Student: The target is a cysteine methyltransferase from Phyllobacteriaceae: MTRKSKEQFGLVSGTVTTPIGPLVVIEDEADALFMVEFADCDHRMDRWLRHRLASGRYRLRAGTISARTRETFAAYFDGVVGILRTLPLRLDGTSFQNEMWTTLREVIPGETLAYGAFAERLGRPNAARAVGHANGTNPLSIVVPCHRLVGANGALTKYGGGLERKRWLLDHEARCAGA

The starting design is a 72-residue minibinder: MEASAFIFFANLLLLEYEVQEESGNFSPEERKEFIEMLKAMLDAIEYLEKNGVKDEKLRKLAKKYEKKLKKQ

The predicted pose of the binder on its target:
């Protein structure tokens, strides 16, 4: 085997305008979503991004994200609330995080699920606290629908983008689902 | 333009530079390209400030850029 050269996956960052604030979106070279975060929440993602970039596997450039992603977000906010599940993801979490985020995409718009019930769906009925922690480290806001996890009796609990955004997203999805 | 999105992108550029420089991942050409991008971004920050955009995050970001560019 010859000497390895450094080989890095290209990441491209861009912006999507939404009614609840601009999103920063990072895509890989296959247009899969690497990160989605509200622009005013930059501190949430600093440590997460620093660790990934330090791995030597990625290079990040500003640019234009795919038309598919931009159009899909526009459709979601226009009321086609099921469409975000069509977007491909590049998940780079722990095995538990990736399992949790993948399973969370199965909670459809217009539905909510208590943390404990979601832990049961994962086959980990005693893991509600770990689910809450993994939910708080979600790198793919909205697309991985952590806003659909709620407390007992539907109580709204912490959301990285703020409780007003969580309420807005849930109301939007409830109004537009089943239309 | 939304100031929060511009600040986020400027932070991403600085973050990428810091990580790749600290890790020794730059070729000489890549490092030179990044230095030019940092200079261009600092110019943009200063242009916004000169044209009446007052934002504490923007001022702090300019200082970080200035510090990084001085060490060149």
């Amino acid at each position: 085997m010859t000497r390895k050269s450094k080989e890095q996956f290209g990441l491209v960052s861009g912006t999507v305008t939404t009614p609840i604030g601009p999103l920063v979106v990072i895509e890989d070279e296959a247009d899969a979503l690497f990160m989605v975060e509200f622009a005013d929440c930059d501190h949430r993602m600093d440590r997460w991004l620093r660790h990934r970039l330090a791995s030597g596997r990625y290079r990040l450039r500003a640019g234009t994200i795919s038309a598919r992603t931009r159009e899909t977000f526009a459709a979601y906010f226009d009321g086609v609330v099921g469409i975000l599940r069509t977007l491909p993801l590049r998940l780079d979490g722990t095995s538990f995080q990736n399992e949790m985020w993948t399973t969370l995409r199965e909670v459809i718009p217009g539905e909510t699920l208590a943390y404990g019930a979601f832990a049961e769906r994962l086959g980990r009925p005693n893991a509600a606290r770990a689910v809450g922690h993994a939910n708080g480290t979600n790198p793919l806001s909205i697309v991985v629908p952590c806003h659909r996890l709620v407390g007992a009796n539907g109580a709204l609990t912490k959301y990285g983008g703020g409780l007003e955004r969580k309420r807005w997203l849930l109301d939007h999805e409830a109004r537009c689902a089943g239309a | 333009m939304e100031a929060s999105a511009f600040i986020f992108f400027a932070n991403l550029l600085l973050l990428e530079y810091e990580v790749q420089e600290e890790s020794g991942n730059f070729s000489p050409e890549e490092r030179k390209e990044f230095i030019e991008m940092l200079k261009a971004m600092l110019d943009a920050i200063e242009y916004l400030e000169k044209n009446g955009v007052k934002d504490e995050k923007l001022r702090k970001l300019a200082k970080k850029y200035e510090k990084k560019l001085k060490k060149q």

What is the site like?

Tutor: Target strands provide hydrophobic V24, I26 and L60, alongside R59 and R61. Helical stretches add acidic D42 and D46, then R50, L53 and A54. All structures and binding outcomes here are computed, not measured. Each step makes replacements in the template, the best binder so far.

Student: The starting binder has no reliable pose, so its contacts are unknown. Is binding diminished by L15I, E18I and Q20D in its first helix?

Tutor: Yes, predicted binding is diminished. The variant cannot be placed reliably either, so the cause is unclear.

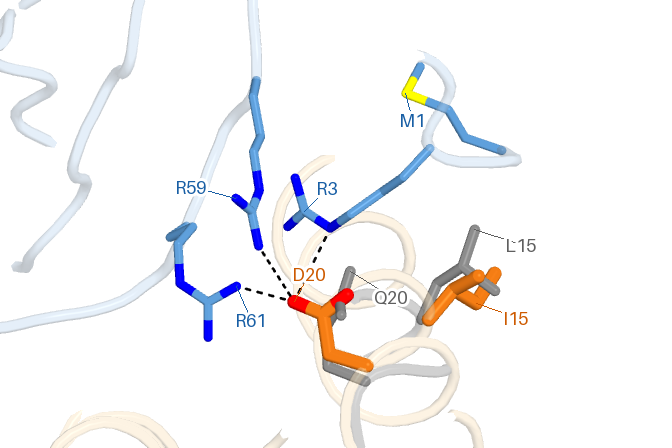
L15I and Q20D near target R59 and R61, with the old binder overlaid on the new pose (old side chains gray, new orange, target blue). Throughout, dashed lines are the polar contacts of just the one model drawn; the discussion ignores those that don't recur across predictions.

Student: How would you classify F8W in that helix with N25W in the following loop?

Tutor: Predicted binding decreases, again without a trustworthy pose to explain it.

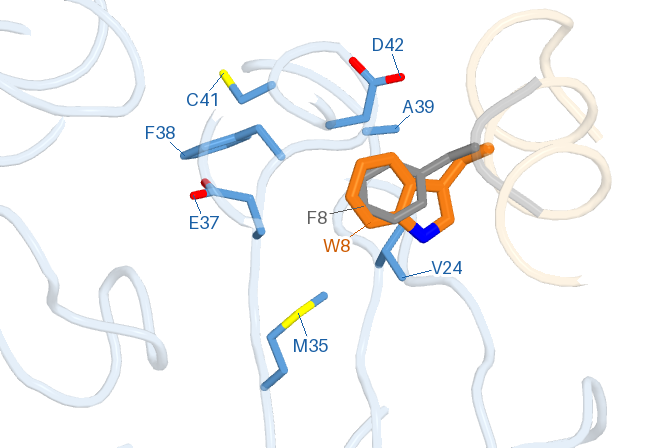
F8W near target V24, M35 and E37.

Student: How do E16W and V19D, both in the first helix, affect the bound state?

Tutor: It is predicted to be destabilised. Placement stays uncertain, and the start remains the template.

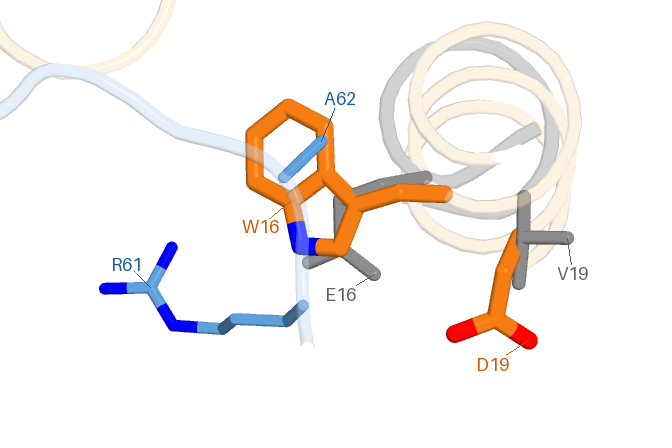
E16W and V19D near target R61 and A62, with the old binder overlaid on the new pose.

Student: Do E16S and Q20D strengthen the binder's hold?

Tutor: Yes, in the prediction, and this becomes the template. S16 hydrogen-bonds to target R61 and the L60 backbone, while D20 hydrogen-bonds to target Q8 and forms salt bridges with R59 and R61. Short polar side chains plausibly suit this basic strand, though Q20D also appeared in a losing combination.

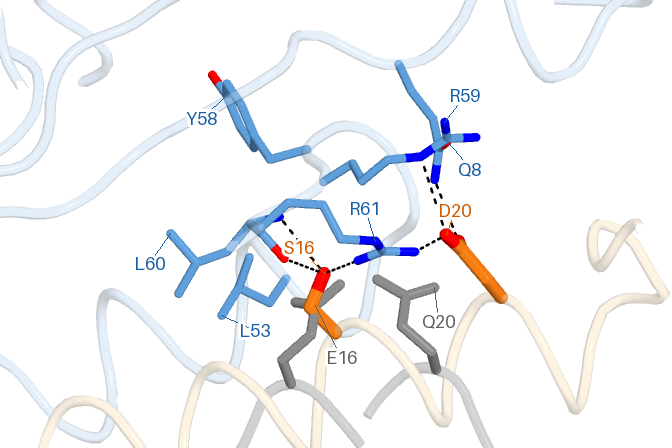
E16S and Q20D near target Q8, R59, L60 and R61.

Student: Binder F9 rests against target S13, while E66 in the third helix has no stable partner. What is the effect of F9M with E66R?

Tutor: Positive, as modelled, and both are kept. M9 lies across target S13, G14, T15 and V24, while R66 makes no lasting contact. Flexible methionine may follow the strand better than a rigid ring, but its effect is not isolated.

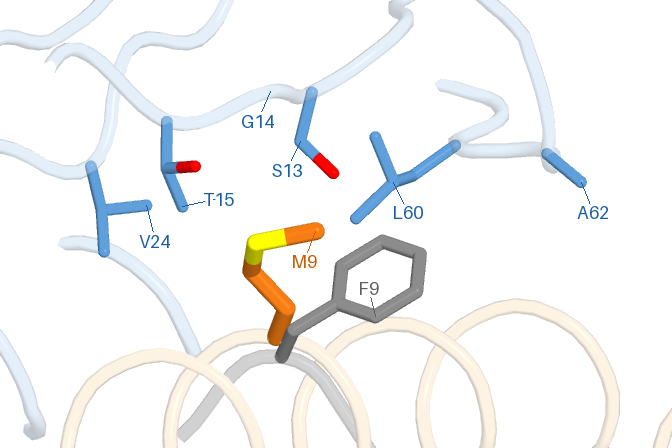
F9M near target S13, G14, T15 and V24.

Student: In the first helix, N11 lacks a steady partner, L15 touches target R50 and L53, and V19 touches target A54. Do N11K, L15I and V19A weaken binding?

Tutor: No, they are predicted to strengthen it, and all join the template. The binder shifts: K11 forms salt bridges with target D42 and D46, I15 meets target L49 and R50, and A19 meets target L53 and A54. Charge pairing and a closer helix fit may both contribute.

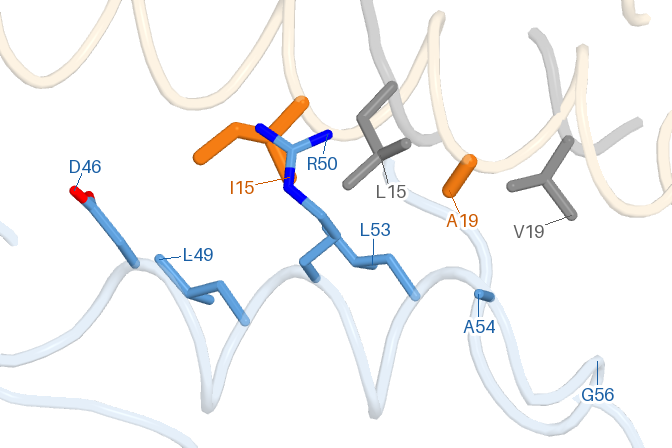
L15I and V19A near target L49, R50, L53 and A54.

Student: Binder S16 now leans on target L60, and N25 grazes target Q8, L53, A54 and G56. Is binding diminished with S16A and N25F?

Tutor: No, predicted binding is about the same, so the template stays. A16 still touches target L60, and F25 settles against target G56, apparently with little net gain.

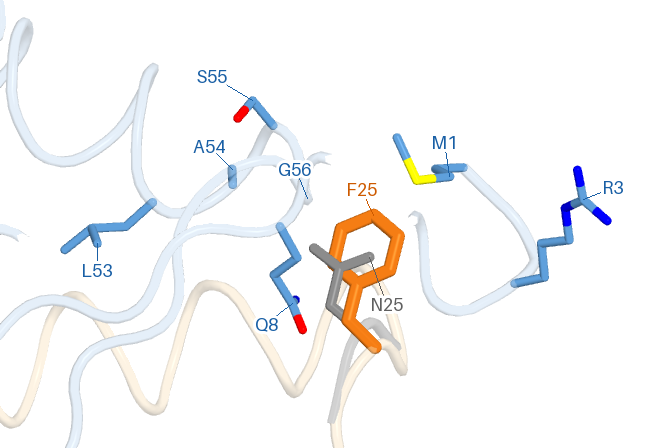
N25F near target Q8 and G56.

Student: Binder L13 skims target L60, N25 has those same light contacts, and third-helix K64 and K68 have no steady ones. How would you classify L13Q, N25V, K64E and K68A?

Tutor: Predicted binding increases, and all four carry forward. V25 nestles against target Q8, G56 and R59, while the other three make glancing contact at most. Binder F26 gains target R61, and S16 regains its bond to the target L60 backbone. Valine may seat the loop better, though the credit cannot be divided.

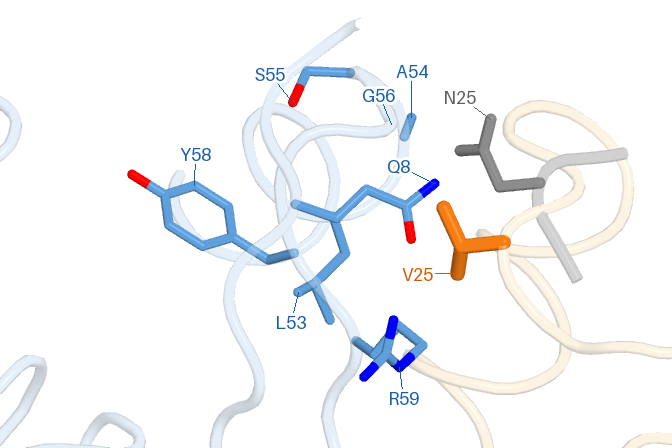
N25V near target Q8, G56 and R59.

Student: Besides that V25 patch, third-helix K57 bonds to the target D40 backbone and pairs with D42. How do V25I and K57R affect the bound state?

Tutor: It is destabilised in the prediction, so neither is kept. I25 loses target Q8, and R57 keeps the salt bridge without the backbone bond. Both positions may be sensitive to shape even when the chemistry is conserved.

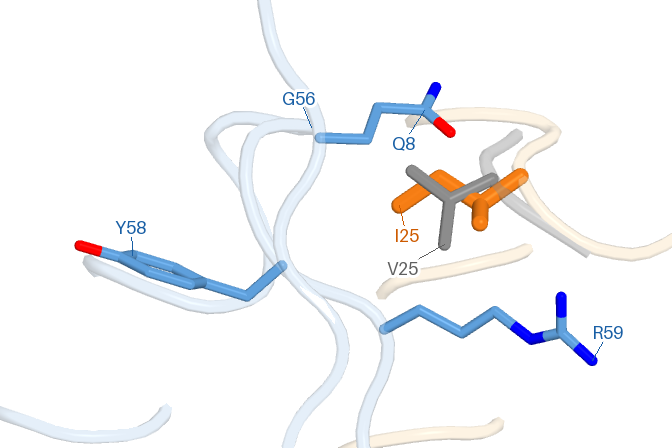
V25I near target Q8, G56 and R59.

Student: Binder L12 sits on target I26 and L60, V25 on its patch, and second-helix F34 brushes target L60. Do L12V, V25R and F34M strengthen the hold?

Tutor: No, predicted binding gets much weaker. V12 loses target I26, R25 keeps only target Q8, and binder F26 leaves target R59 and R61, although M34 reaches R61. Poorer hydrophobic filling and an unseated loop are plausible causes.

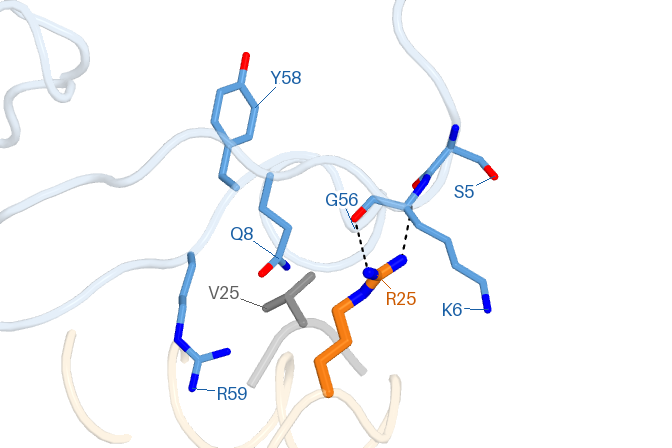
V25R near target Q8, G56 and R59.

Student: Binder A19 touches target L53, and second-helix E30 just reaches target R61. What is the effect of A19L with E30Q?

Tutor: Strongly negative, as computed. L19 contacts target L53 and A54, and Q30 engages target Q8 and R59, but binder S16 loses target L60 and K11 loses its packing against target D42. The bulkier leucine may lever the helix away.

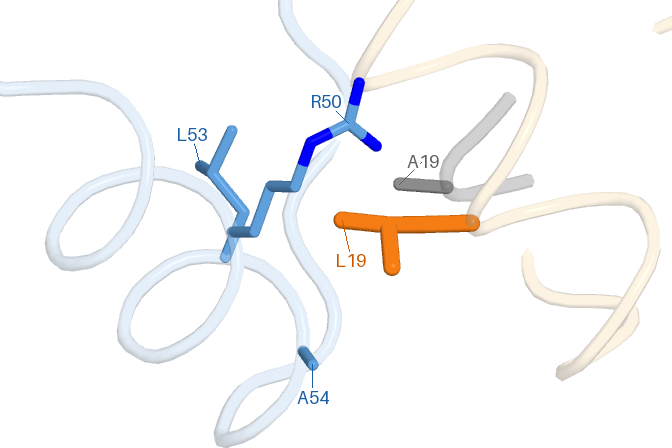
A19L near target R50, L53 and A54.

Student: Binder F8 sits among target V24, M35, E37, A39, D42 and M45. M9 covers target S13 to T15, I15 meets target R50, and K57 holds target D40 and D42. Do F8V, M9W, I15Y and K57Y weaken binding?

Tutor: Yes, predicted binding falls sharply, and no dependable pose remains. Shrinking a central anchor while adding three bulky rings probably spoils the fit, though no single replacement can be blamed.

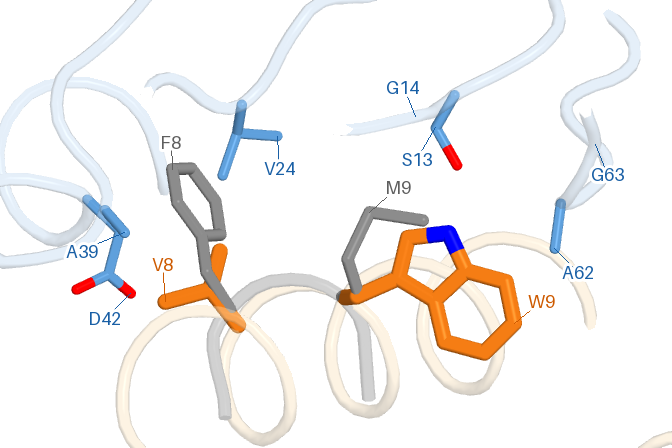
F8V and M9W near target S13, G14, V24 and A39.

Student: First-helix E18 forms a salt bridge with target R50, and E30 grazes target R61. Is binding diminished with E18Q and E30Y?

Tutor: Yes, it is predicted to be. Q18 hydrogen-bonds to target R50 and Y30 lies against target R59, while binder S16 loses target L60. Giving up the charge pair may cost more than the ring adds.

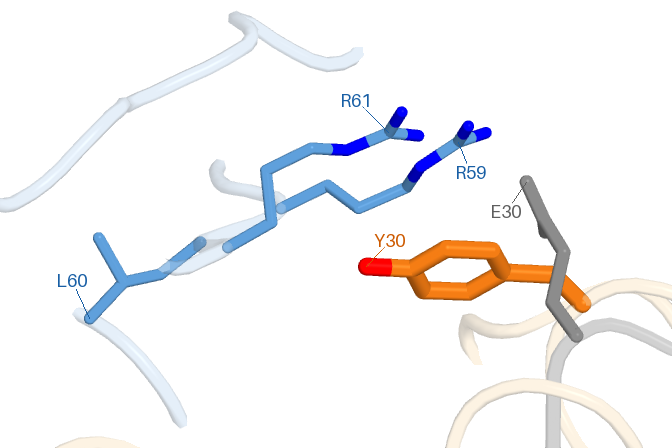
E30Y near target R59, L60 and R61.

Student: Near the binder's tip, E2 touches target P22, while loop residue F26 covers target R59 and R61. M9 and K57 sit as before. How would you classify E2D, M9Y, F26L and K57R?

Tutor: Predicted binding decreases greatly. D2 keeps target P22 and R57 still pairs with target D42, but Y9 has no lasting contact and L26 only brushes target R59. Lost packing on two strands is the likely reason.

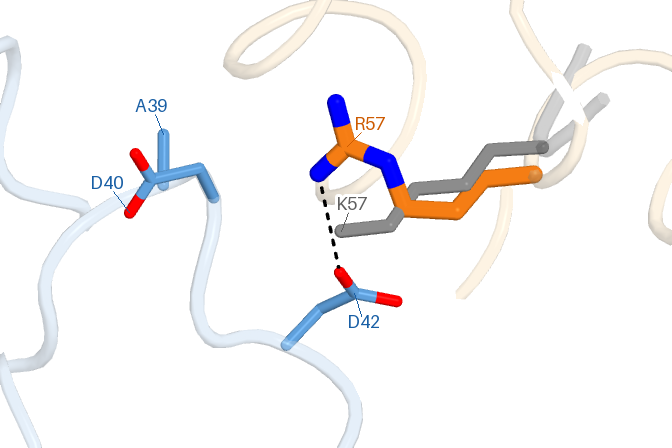
K57R near target A39, D40 and D42.

Student: With binder F8 in its pocket and V25 against target Q8, G56 and R59, how do F8I and V25F affect the bound state?

Tutor: The modelled complex is greatly destabilised. I8 keeps only target V24 and A39, F25 loses target R59, and the binder shifts, detaching its E2 and S4. Isoleucine probably underfills the pocket, though the larger loop residue may also interfere.

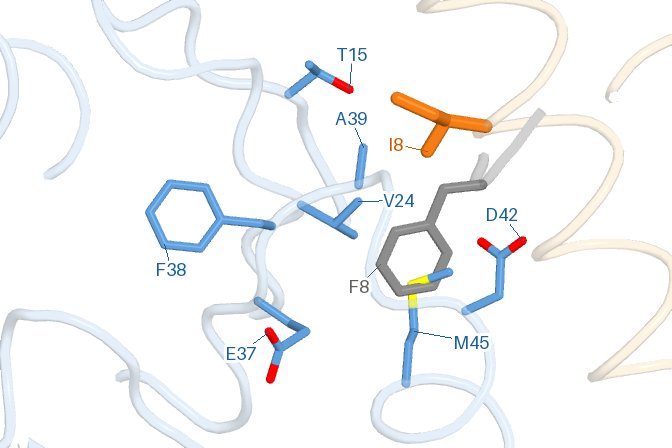
F8I near target V24, E37, A39 and M45.

Student: Binder S16 bonds to the target L60 backbone, and S23, late in the first helix, touches target A54. Do S16A and S23N strengthen the hold?

Tutor: No, predicted binding stays roughly where it was, and the template stands. A16 touches target L60 without the bond, while N23 bonds to the target A54 backbone and meets G56. One bond may offset the other, or neither may matter much.

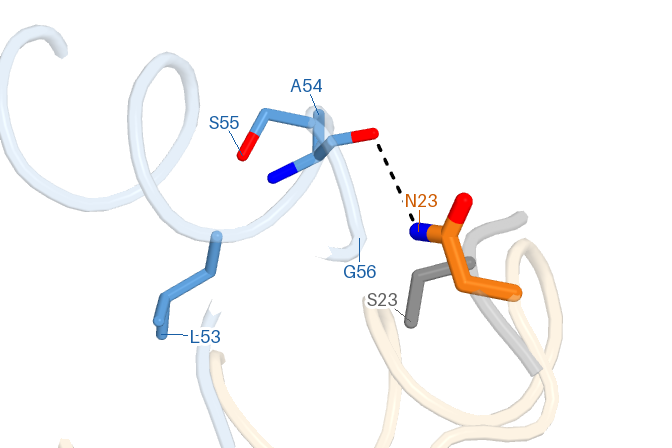
S23N near target A54 and G56.

Student: Which design is best overall?

Tutor: The template from the eighth step, predicted to bind far better than the start, with a confidently modelled interface. It carries F9M, N11K, L13Q, L15I, E16S, V19A, Q20D, N25V, K64E, E66R and K68A.

Its sequence is: MEASAFIFMAKLQLISYEADEESGVFSPEERKEFIEMLKAMLDAIEYLEKNGVKDEKLRKLAKEYRKALKKQ

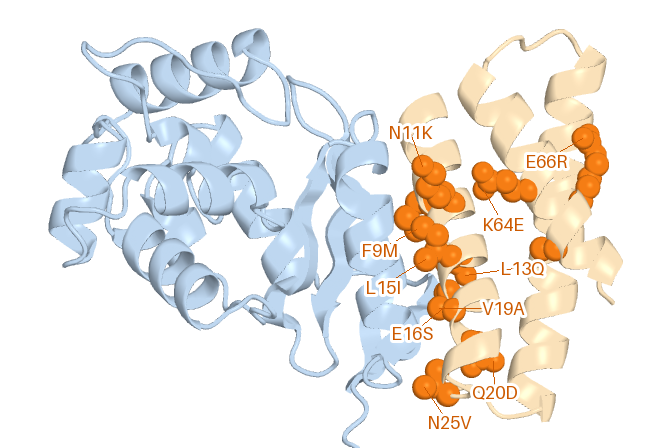
The final complex, with the target pale blue, the binder pale orange and side chains that differ from the start as orange spheres.

Student: What does this target want from a binder?

Tutor: The predictions favor a helix with a closely fitted hydrophobic face: phenylalanine at binder position 8 for the pocket around target V24 and M45, flexible methionine at 9, leucine at 12, isoleucine at 15, and small residues at 16 and 19. Serine and alanine both appear tolerated at 16.

Around that face they favor complementary charges, with binder lysines 11 and 57 at the target's acidic patch and glutamate 18 opposite target R50. In the binder's loop, valine at 25 and phenylalanine at 26 cover target Q8, G56, R59 and R61.

They disfavor combinations that shrink binder positions 8, 12 or 26, put large rings at 9, enlarge alanine 19 or valine 25, or remove the charge at 18. Because every step combines replacements, these preferences remain inferences about each position.